A tryptophan, the only one in the binding site, lay among the strands of this target, a bacterial threonyl-tRNA synthetase editing domain-containing protein. Around it were hydrophobic side chains, an exposed strand edge and several histidines.

The target sequence: MKLLTFYCDRFAYRTEAPSLEGVAPVALDEAVEGAVVAWFHLEAGDAERLGKVTTGAIKHLKWLARKWGTRRIVLHSFAHLAETTAPPEAALAFLERAESRLVKAGYEVHRTAFGHTHRLEMAVPGPSLAKVFKSL

The starting design, an 87-residue minibinder: MSIRARLMRDGDRDRYRVTISDATPKQQELVKAALEERSPDSLAGFLAAIADLFDELAEESGSRATIKVHELPDGDILLQIEIRIDR

Folding the sequences together gives this model.
């Protein structure tokens, strides 16, 4: 699993179009201020170890949220970080598990529209912890 | 300064094309050096190269980036990065 995480002073997202067959269209036009924003990509083989990669991702995101003094997390599926891609069902299962566990841990969780293309706008401060790449 | 890039999947890797505008000659050289040093062939590698540039600029003058991303229907990605450097 690949995880590209930003801290954003502001993260704005707007749905462009559905990109997966059978996905109900969702219209979002939202912005979140002061958030850890996670772009995640599940790779081939991650579906068979979903519990491990989910736990590793949650630990990483909670660590960054503490470093930035925020409880806001945005989850964004972004299958452009690796050479292989897990089935969409695995990525959605990860998203739902991560959201549920982070909410239970007291985080304010937002998510982009799964199975859609978006227009994104991010305000990222200069410190290196505002953009972290992790392979799980 | 403004960096525009189009990232295209070519087989099992990405390629990119980059345009730099509203940049001093020194800023253009910094962007070129960061991209040459990393020689990225993926979106993750490209963003890492740009992140190193942000770190260098932030230490010198306190910088902030605005990043716009447009995921196209064909799977290509358009990036626009505006770096504001406060002096």
């Amino acid at each position: 699993m690949k995880l590209l995480t930003f801290y954003c002073d502001r993260f704005a997202y707007r749905t462009e179009a559905p990109s997966l067959e059978g996905v109900a269209p969702v219209a979002l036009d939202e912005a979140v201020e002061g958030a850890v924003v996670a772009w995640f990509h599940l790779e081939a083989g991650d579906a068979e170890r979903l519990g491990k990669v989910t736990t590793g991702a949650i630990k990483h995101l909670k660590w960054l949220a503490r470093k930035w003094g925020t409880r806001r997390i945005v989850l964004h599926s972004f299958a452009h970080l690796a050479e292989t891609t897990a089935p969409p069902e695995a990525a959605l299962a990860f998203l739902e598990r991560a959201e549920s566990r982070l909410v239970k841990a007291g985080y304010e969780v937002h998510r982009t529209a799964f199975g859609h293309t978006h227009r994104l706008e991010m305000a990222v401060p200069g410190p290196s912890l505002a953009k972290v790449f992790k392979s799980l | 300064m403004s960096i525009r890039a189009r990232l295209m999947r070519d087989g099992d890797r990405d390629r990119y094309r980059v345009t730099i505008s509203d940049a001093t000659p020194k800023q253009q050289e910094l962007v070129k050096a960061a991209l040459e040093e990393r020689s990225p062939d993926s979106l993750a590698g490209f963003l890492a190269a740009i992140a190193d540039l942000f770190d260098e600029l932030a230490e010198e003058s306190g910088s902030r980036a605005t990043i716009k991303v447009h995921e196209l229907p064909d799977g290509d990605i358009l990036l626009q990065i505006e770096i504001r450097i406060d002096r």

Every structure and outcome here came from computation, with a prediction rather than an experiment deciding each verdict.

At the start, the binder's third strand paired with the target's backbone at L120, M122 and V124, placing binder V69 against that tryptophan, W39. The binder's second helix ran from target F78, past L4 and F133, to K131, S128 and G126. Each step made one change to the best design so far, which I call the template.

The first change was R64Y, at the start of the binder's third strand, where arginine formed a salt bridge with target D9. The result was probably a better binder, and it became the template. The tyrosine hydrogen-bonded to D9 and lay against target D9, A123, V124 and P125, so the ring plausibly added buried surface while keeping a polar link. Further along, binder E71 traded its hydrogen bond with target H80 for bonds to H76 and the H118 backbone.

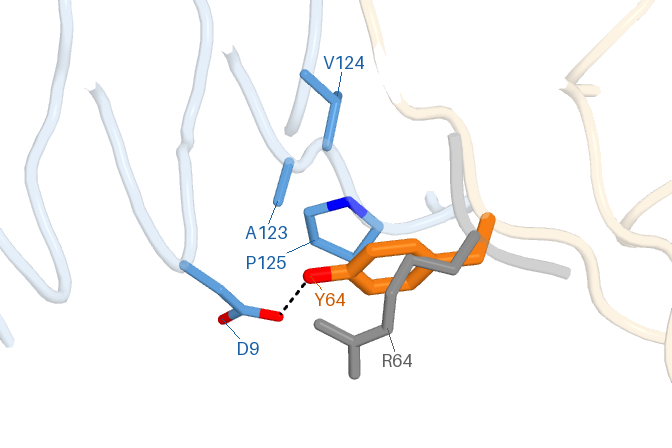
R64Y with target D9, A123, V124 and P125, showing the old side chain in gray, the new one in orange and target residues in blue. Only one of the repeated predictions is pictured each time, with dashes for its possible hydrogen bonds; the text follows the consensus of the predictions, so the two can differ.

Next came L72N, at the other end of that strand, where the leucine only grazed target T117. This design was predicted to bind more weakly than the template. The asparagine grazed T117 too, and binder E71 gained a backbone hydrogen bond to that threonine, so the contacts offered no explanation.

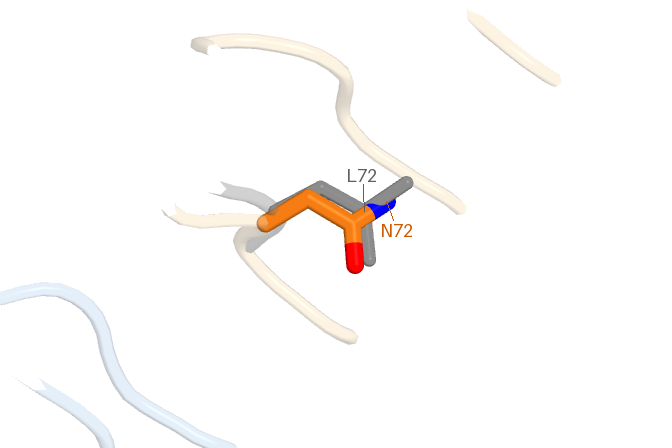
L72N, with no target residue near enough to be drawn.

E71R reversed the charge of a glutamate that hydrogen-bonded to target H76 and the H118 backbone and rested against F78, T117 and H118. With it, the binder likely ranked far below the template. The complex could not be modelled with confidence, leaving no new contacts to read. I suspect a long, positive side chain was a poor match for histidines that had accommodated a carboxylate.

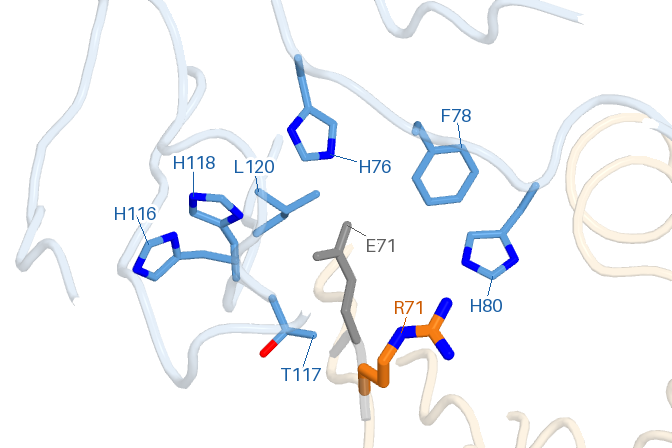
E71R with target H76, F78, H80, H116, T117, H118 and L120.

In the binder's second helix, L43H replaced a leucine that leaned on target F78. This was probably a much better binder, and it became the template, now carrying R64Y/L43H. The histidine lay against target H80 and hydrogen-bonded to it. An imidazole offers both a flat face and polar nitrogens, which may have suited this loop better than plain hydrocarbon.

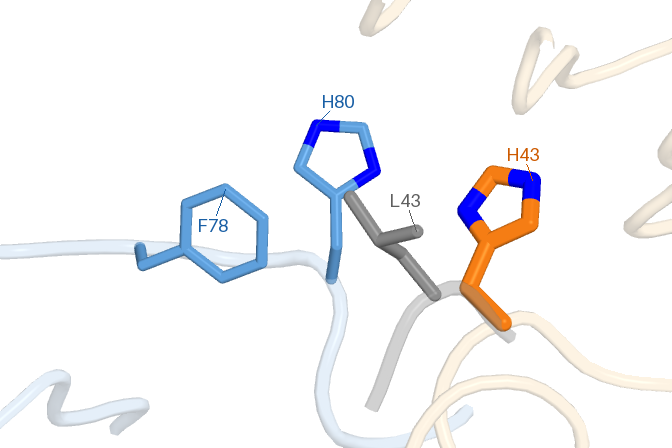
L43H with target F78 and H80.

L72N was then tried on the new template, whose leucine again had only marginal contact with target T117. Predicted binding was weaker than the template's. The asparagine now settled against T117 and binder L47 reached target L81, but binder H70 lost its hydrogen bond to target R119. Asparagine might have disturbed the local strand geometry, though that particular loss had not appeared before.

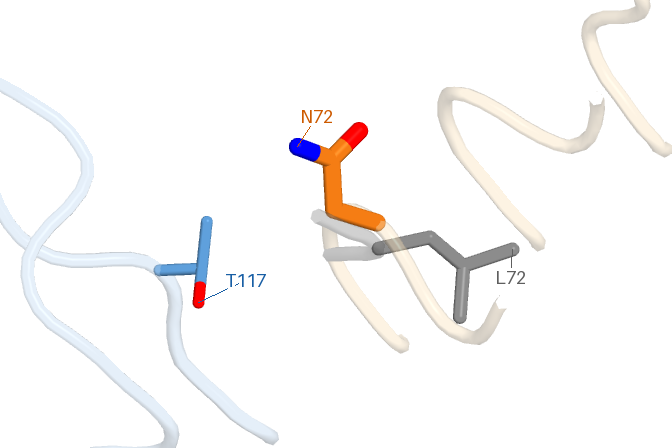
L72N with target T117.

I67M altered the middle of the paired strand, where isoleucine met target M122 through both side chain and backbone. The variant likely ranked alongside the template, which stayed as it was. Methionine kept those contacts and extended to target F6 and W39, while binder A51 and T66 picked up target K131 and A123. There was apparently room here, but filling it earned nothing.

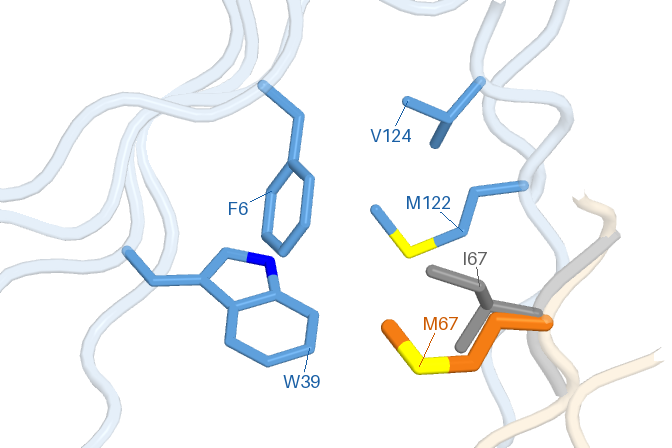
I67M with target F6, W39, M122 and V124.

E71Y put a ring in place of the glutamate, which in this template hydrogen-bonded to target H76 and H118, including the H118 backbone, and touched T117. It was probably a much worse binder. Tyrosine still bonded to H76 and contacted F78, T117 and H118, but the hydrogen bonds to H118 vanished, as did one from binder H70 to target E16. Binder R9 gained a bond to target H80. The bulky ring seemed to have loosened this end of the strand pairing.

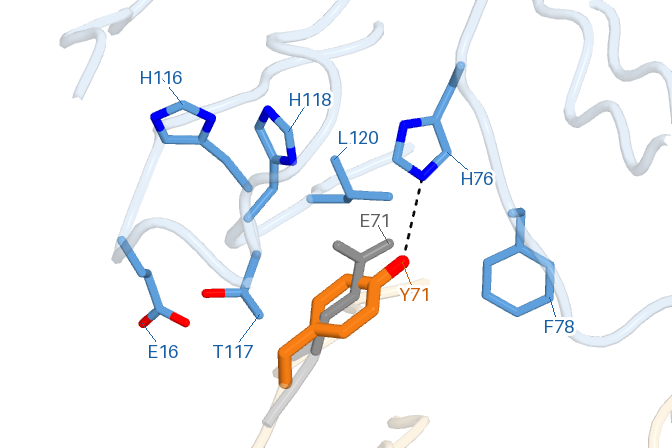
E71Y with target E16, H76, F78, H116, T117, H118 and L120.

On the binder's first strand, R9A trimmed an arginine that merely brushed target A79, H80 and A82. This design was expected to bind far more weakly than the template. Alanine made no consistent contact with the target, and the distant binder A58 came off target G126. Such light contacts hardly explained so large a drop; the arginine may have contributed through its charge or by supporting the binder's own fold.

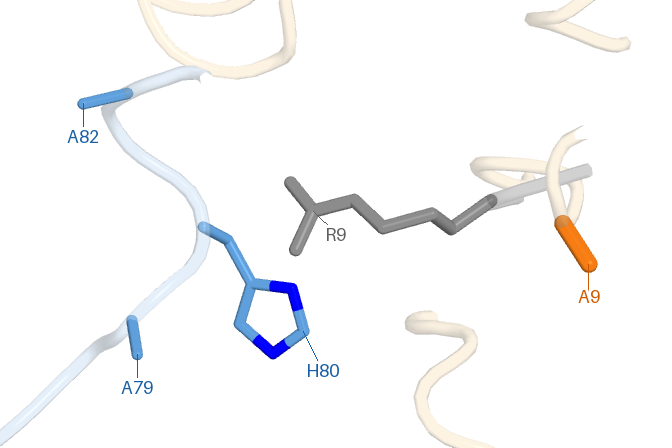
R9A with target A79, H80 and A82.

D55S changed a helix residue that touched target S128 and formed a salt bridge with K131. The binder likely ranked level with the template, and the change was not kept. Serine stayed against S128 and hydrogen-bonded to K131, while binder A51 and F54 gained contacts with target K131 and V124, respectively. A neutral polar partner appeared to be enough for the lysine.

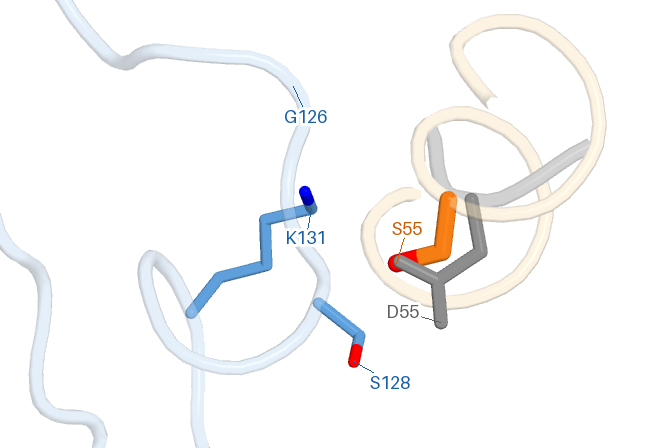
D55S with target G126, S128 and K131.

I77A shortened a side chain on the binder's fourth strand that rested against target F78 and H80. This was probably a far worse binder. Alanine had no lasting contact with the target, and binder D55 also lost touch with target S128. The isoleucine had presumably supplied hydrophobic bulk against the loop that a methyl group could not replace.

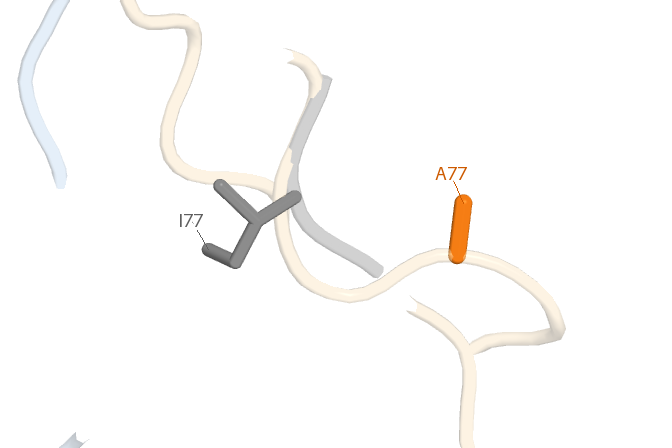
I77A, with the old binder laid onto the new pose and no target residue close enough to be drawn.

E71D kept the charge but took a methylene from the glutamate that bridged target H76 and H118. Binding was predicted to be weaker than the template's. Aspartate retained the T117 contact and the bonds to the H118 backbone, but lost those to the two histidine side chains. Binder H70 also lost its bond to target R119, and binder I67 its side-chain contact with M122. Reach seemed to matter as well as charge.

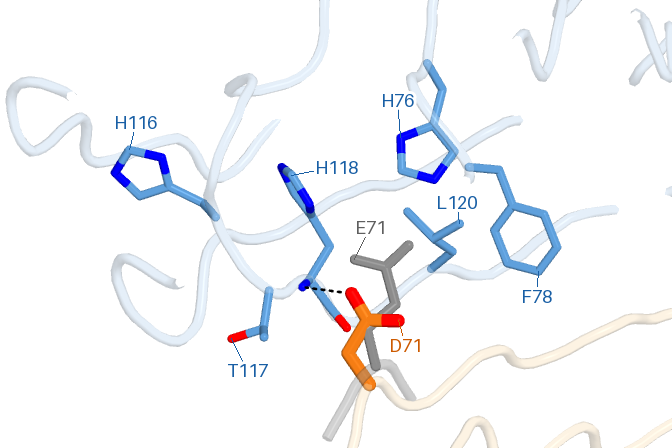
E71D with target H76, F78, H116, T117, H118 and L120.

H43T replaced the binder histidine that lay against target H80 and hydrogen-bonded to it. With threonine, the design likely ranked below the template. The new side chain still touched H80 but made no hydrogen bond. Since leucine had lacked that bond too, it was a reasonable explanation for histidine's advantage, although ring shape could also have contributed.

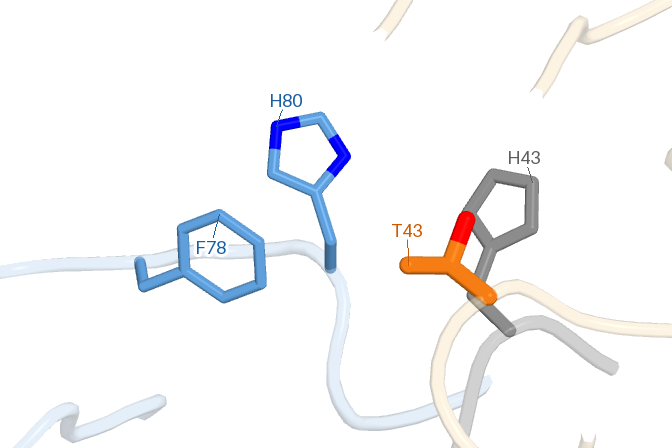
H43T with target F78 and H80.

A65E added a charge where the binder had paired with target V124 through backbone alone. It was probably a neutral change, and the template stood. The glutamate preserved the pairing and formed a salt bridge with target K131, but binder D55 lost its own bridge to that lysine. One acid had apparently just taken over from another.

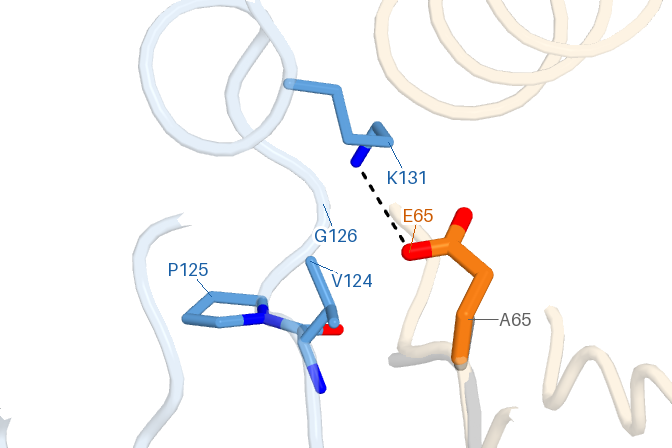
A65E with target V124, P125, G126 and K131.

R9V returned to the binder arginine at the fringe of target A79, H80 and A82, this time with a branched residue well suited to strands. The design was predicted to bind far more weakly than the template. Valine found no stable contact with the target, although binder L47 gained one with target L81. Together with alanine, this suggested a need for arginine's length or charge that the contacts did not reveal.

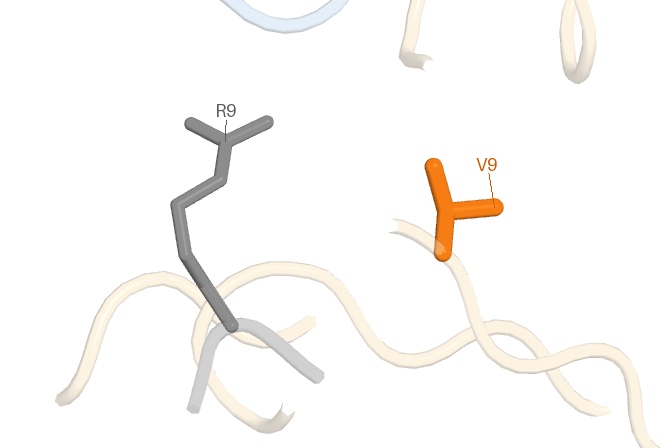
R9V, with the old binder laid onto the new pose and no target residue close enough to be drawn.

I67Y introduced an aromatic ring at the isoleucine facing target M122. The binder likely ranked with the template, so isoleucine remained. Tyrosine kept the backbone pairing and contacted target F6, M122 and V124. As with methionine, broader contact brought no predicted gain, suggesting that isoleucine already covered this hydrophobic patch adequately.

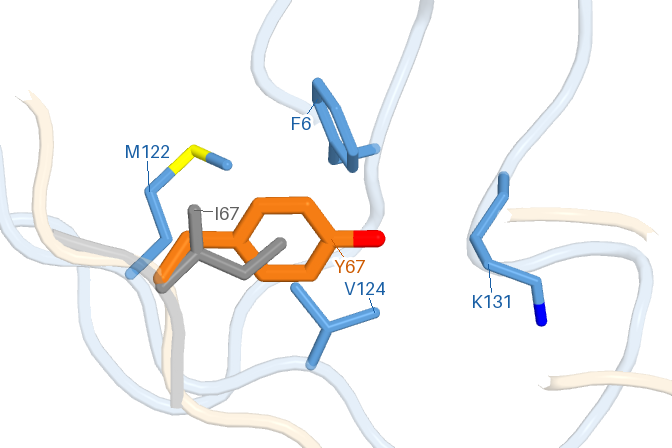
I67Y with target F6, M122, V124 and K131.

L72Q revisited the leucine that skimmed target T117. This was probably neutral, and it was not carried forward. Glutamine touched T117 just as lightly. Polarity alone therefore could not account for the asparagine results; that residue's shorter side chain or its backbone preferences seemed likelier causes.

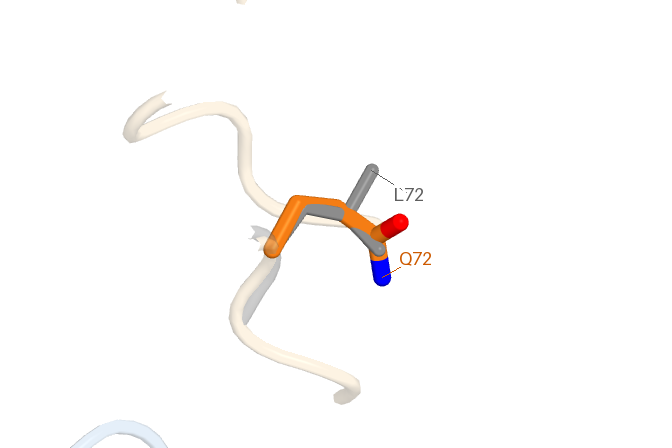
L72Q, with no target residue near enough to be drawn.

A65S added a hydroxyl to the alanine whose backbone bonded to target V124. This design was expected to bind about as strongly as the template, which was retained. The pairing held, though binder D55 and A58 lost contact with target S128 and G126. With alanine, glutamate and serine all comparable, the position seemed to work mainly through its backbone.

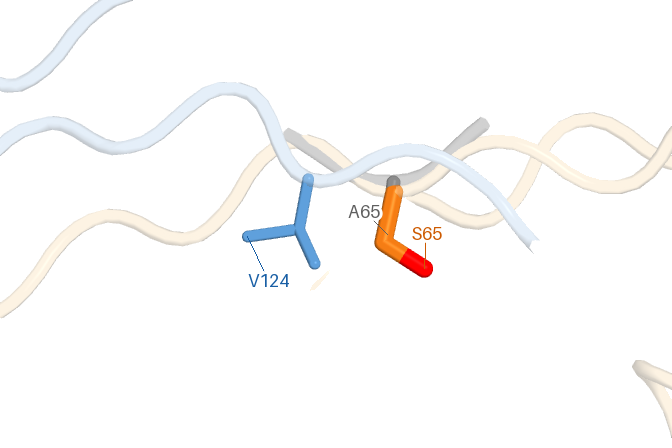
A65S with target V124.

F54E put an acid in place of the helix phenylalanine that lay against target K131. The binder likely ranked far below the template, and no reliable arrangement of the complex emerged. A glutamate near a lysine might look attractive, but the ring had probably covered the lysine's aliphatic stem and may also have helped seat the helix against the binder's own sheet.

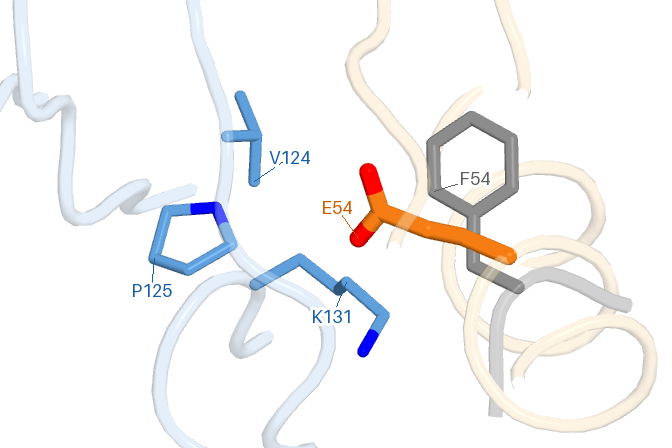
F54E with target V124, P125 and K131, the variant laid onto the earlier design's pose.

The best design overall was thus R64Y/L43H, predicted to bind far better than the start and modelled with a confident interface.

Its sequence: MSIRARLMRDGDRDRYRVTISDATPKQQELVKAALEERSPDSHAGFLAAIADLFDELAEESGSYATIKVHELPDGDILLQIEIRIDR

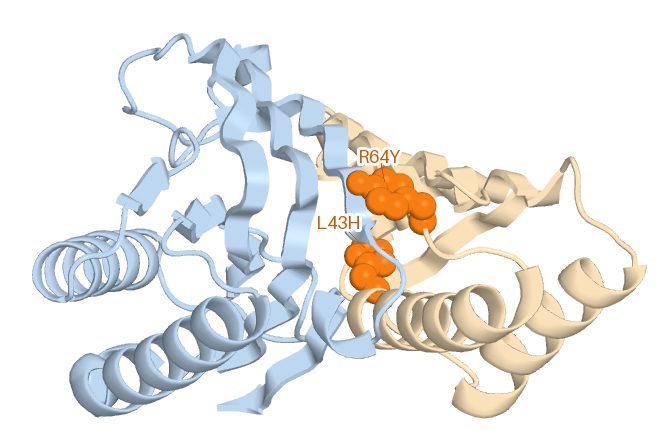
The final complex, with the target in pale blue, the binder in pale orange and the side chains that differed from the start as orange spheres.

Taken together, the predictions favored a binder strand paired along target H118, L120, M122 and V124, with particular side chains at each end. At binder position 64 they favored tyrosine, bonding to target D9 and covering A123 to P125. At binder 71 they favored glutamate, long enough to reach target H76 and H118. Between these, binder V69 met target W39 and L120, though it was never varied.

For the target loop around F78 and H80, the preferred binder residues were a hydrogen-bonding histidine at 43, hydrophobic bulk at 77 and, for less clear reasons, arginine at 9. Beside target K131, the predictions favored keeping binder F54, while 55 could be acidic or neutral and polar. Binder 65 and 67 tolerated the alternatives tried without gaining from them. The changes to avoid, by these predictions, were a shorter acid, a base or a bulky ring at 71, small side chains at 9, 43 or 77, an acid at 54 and asparagine at 72.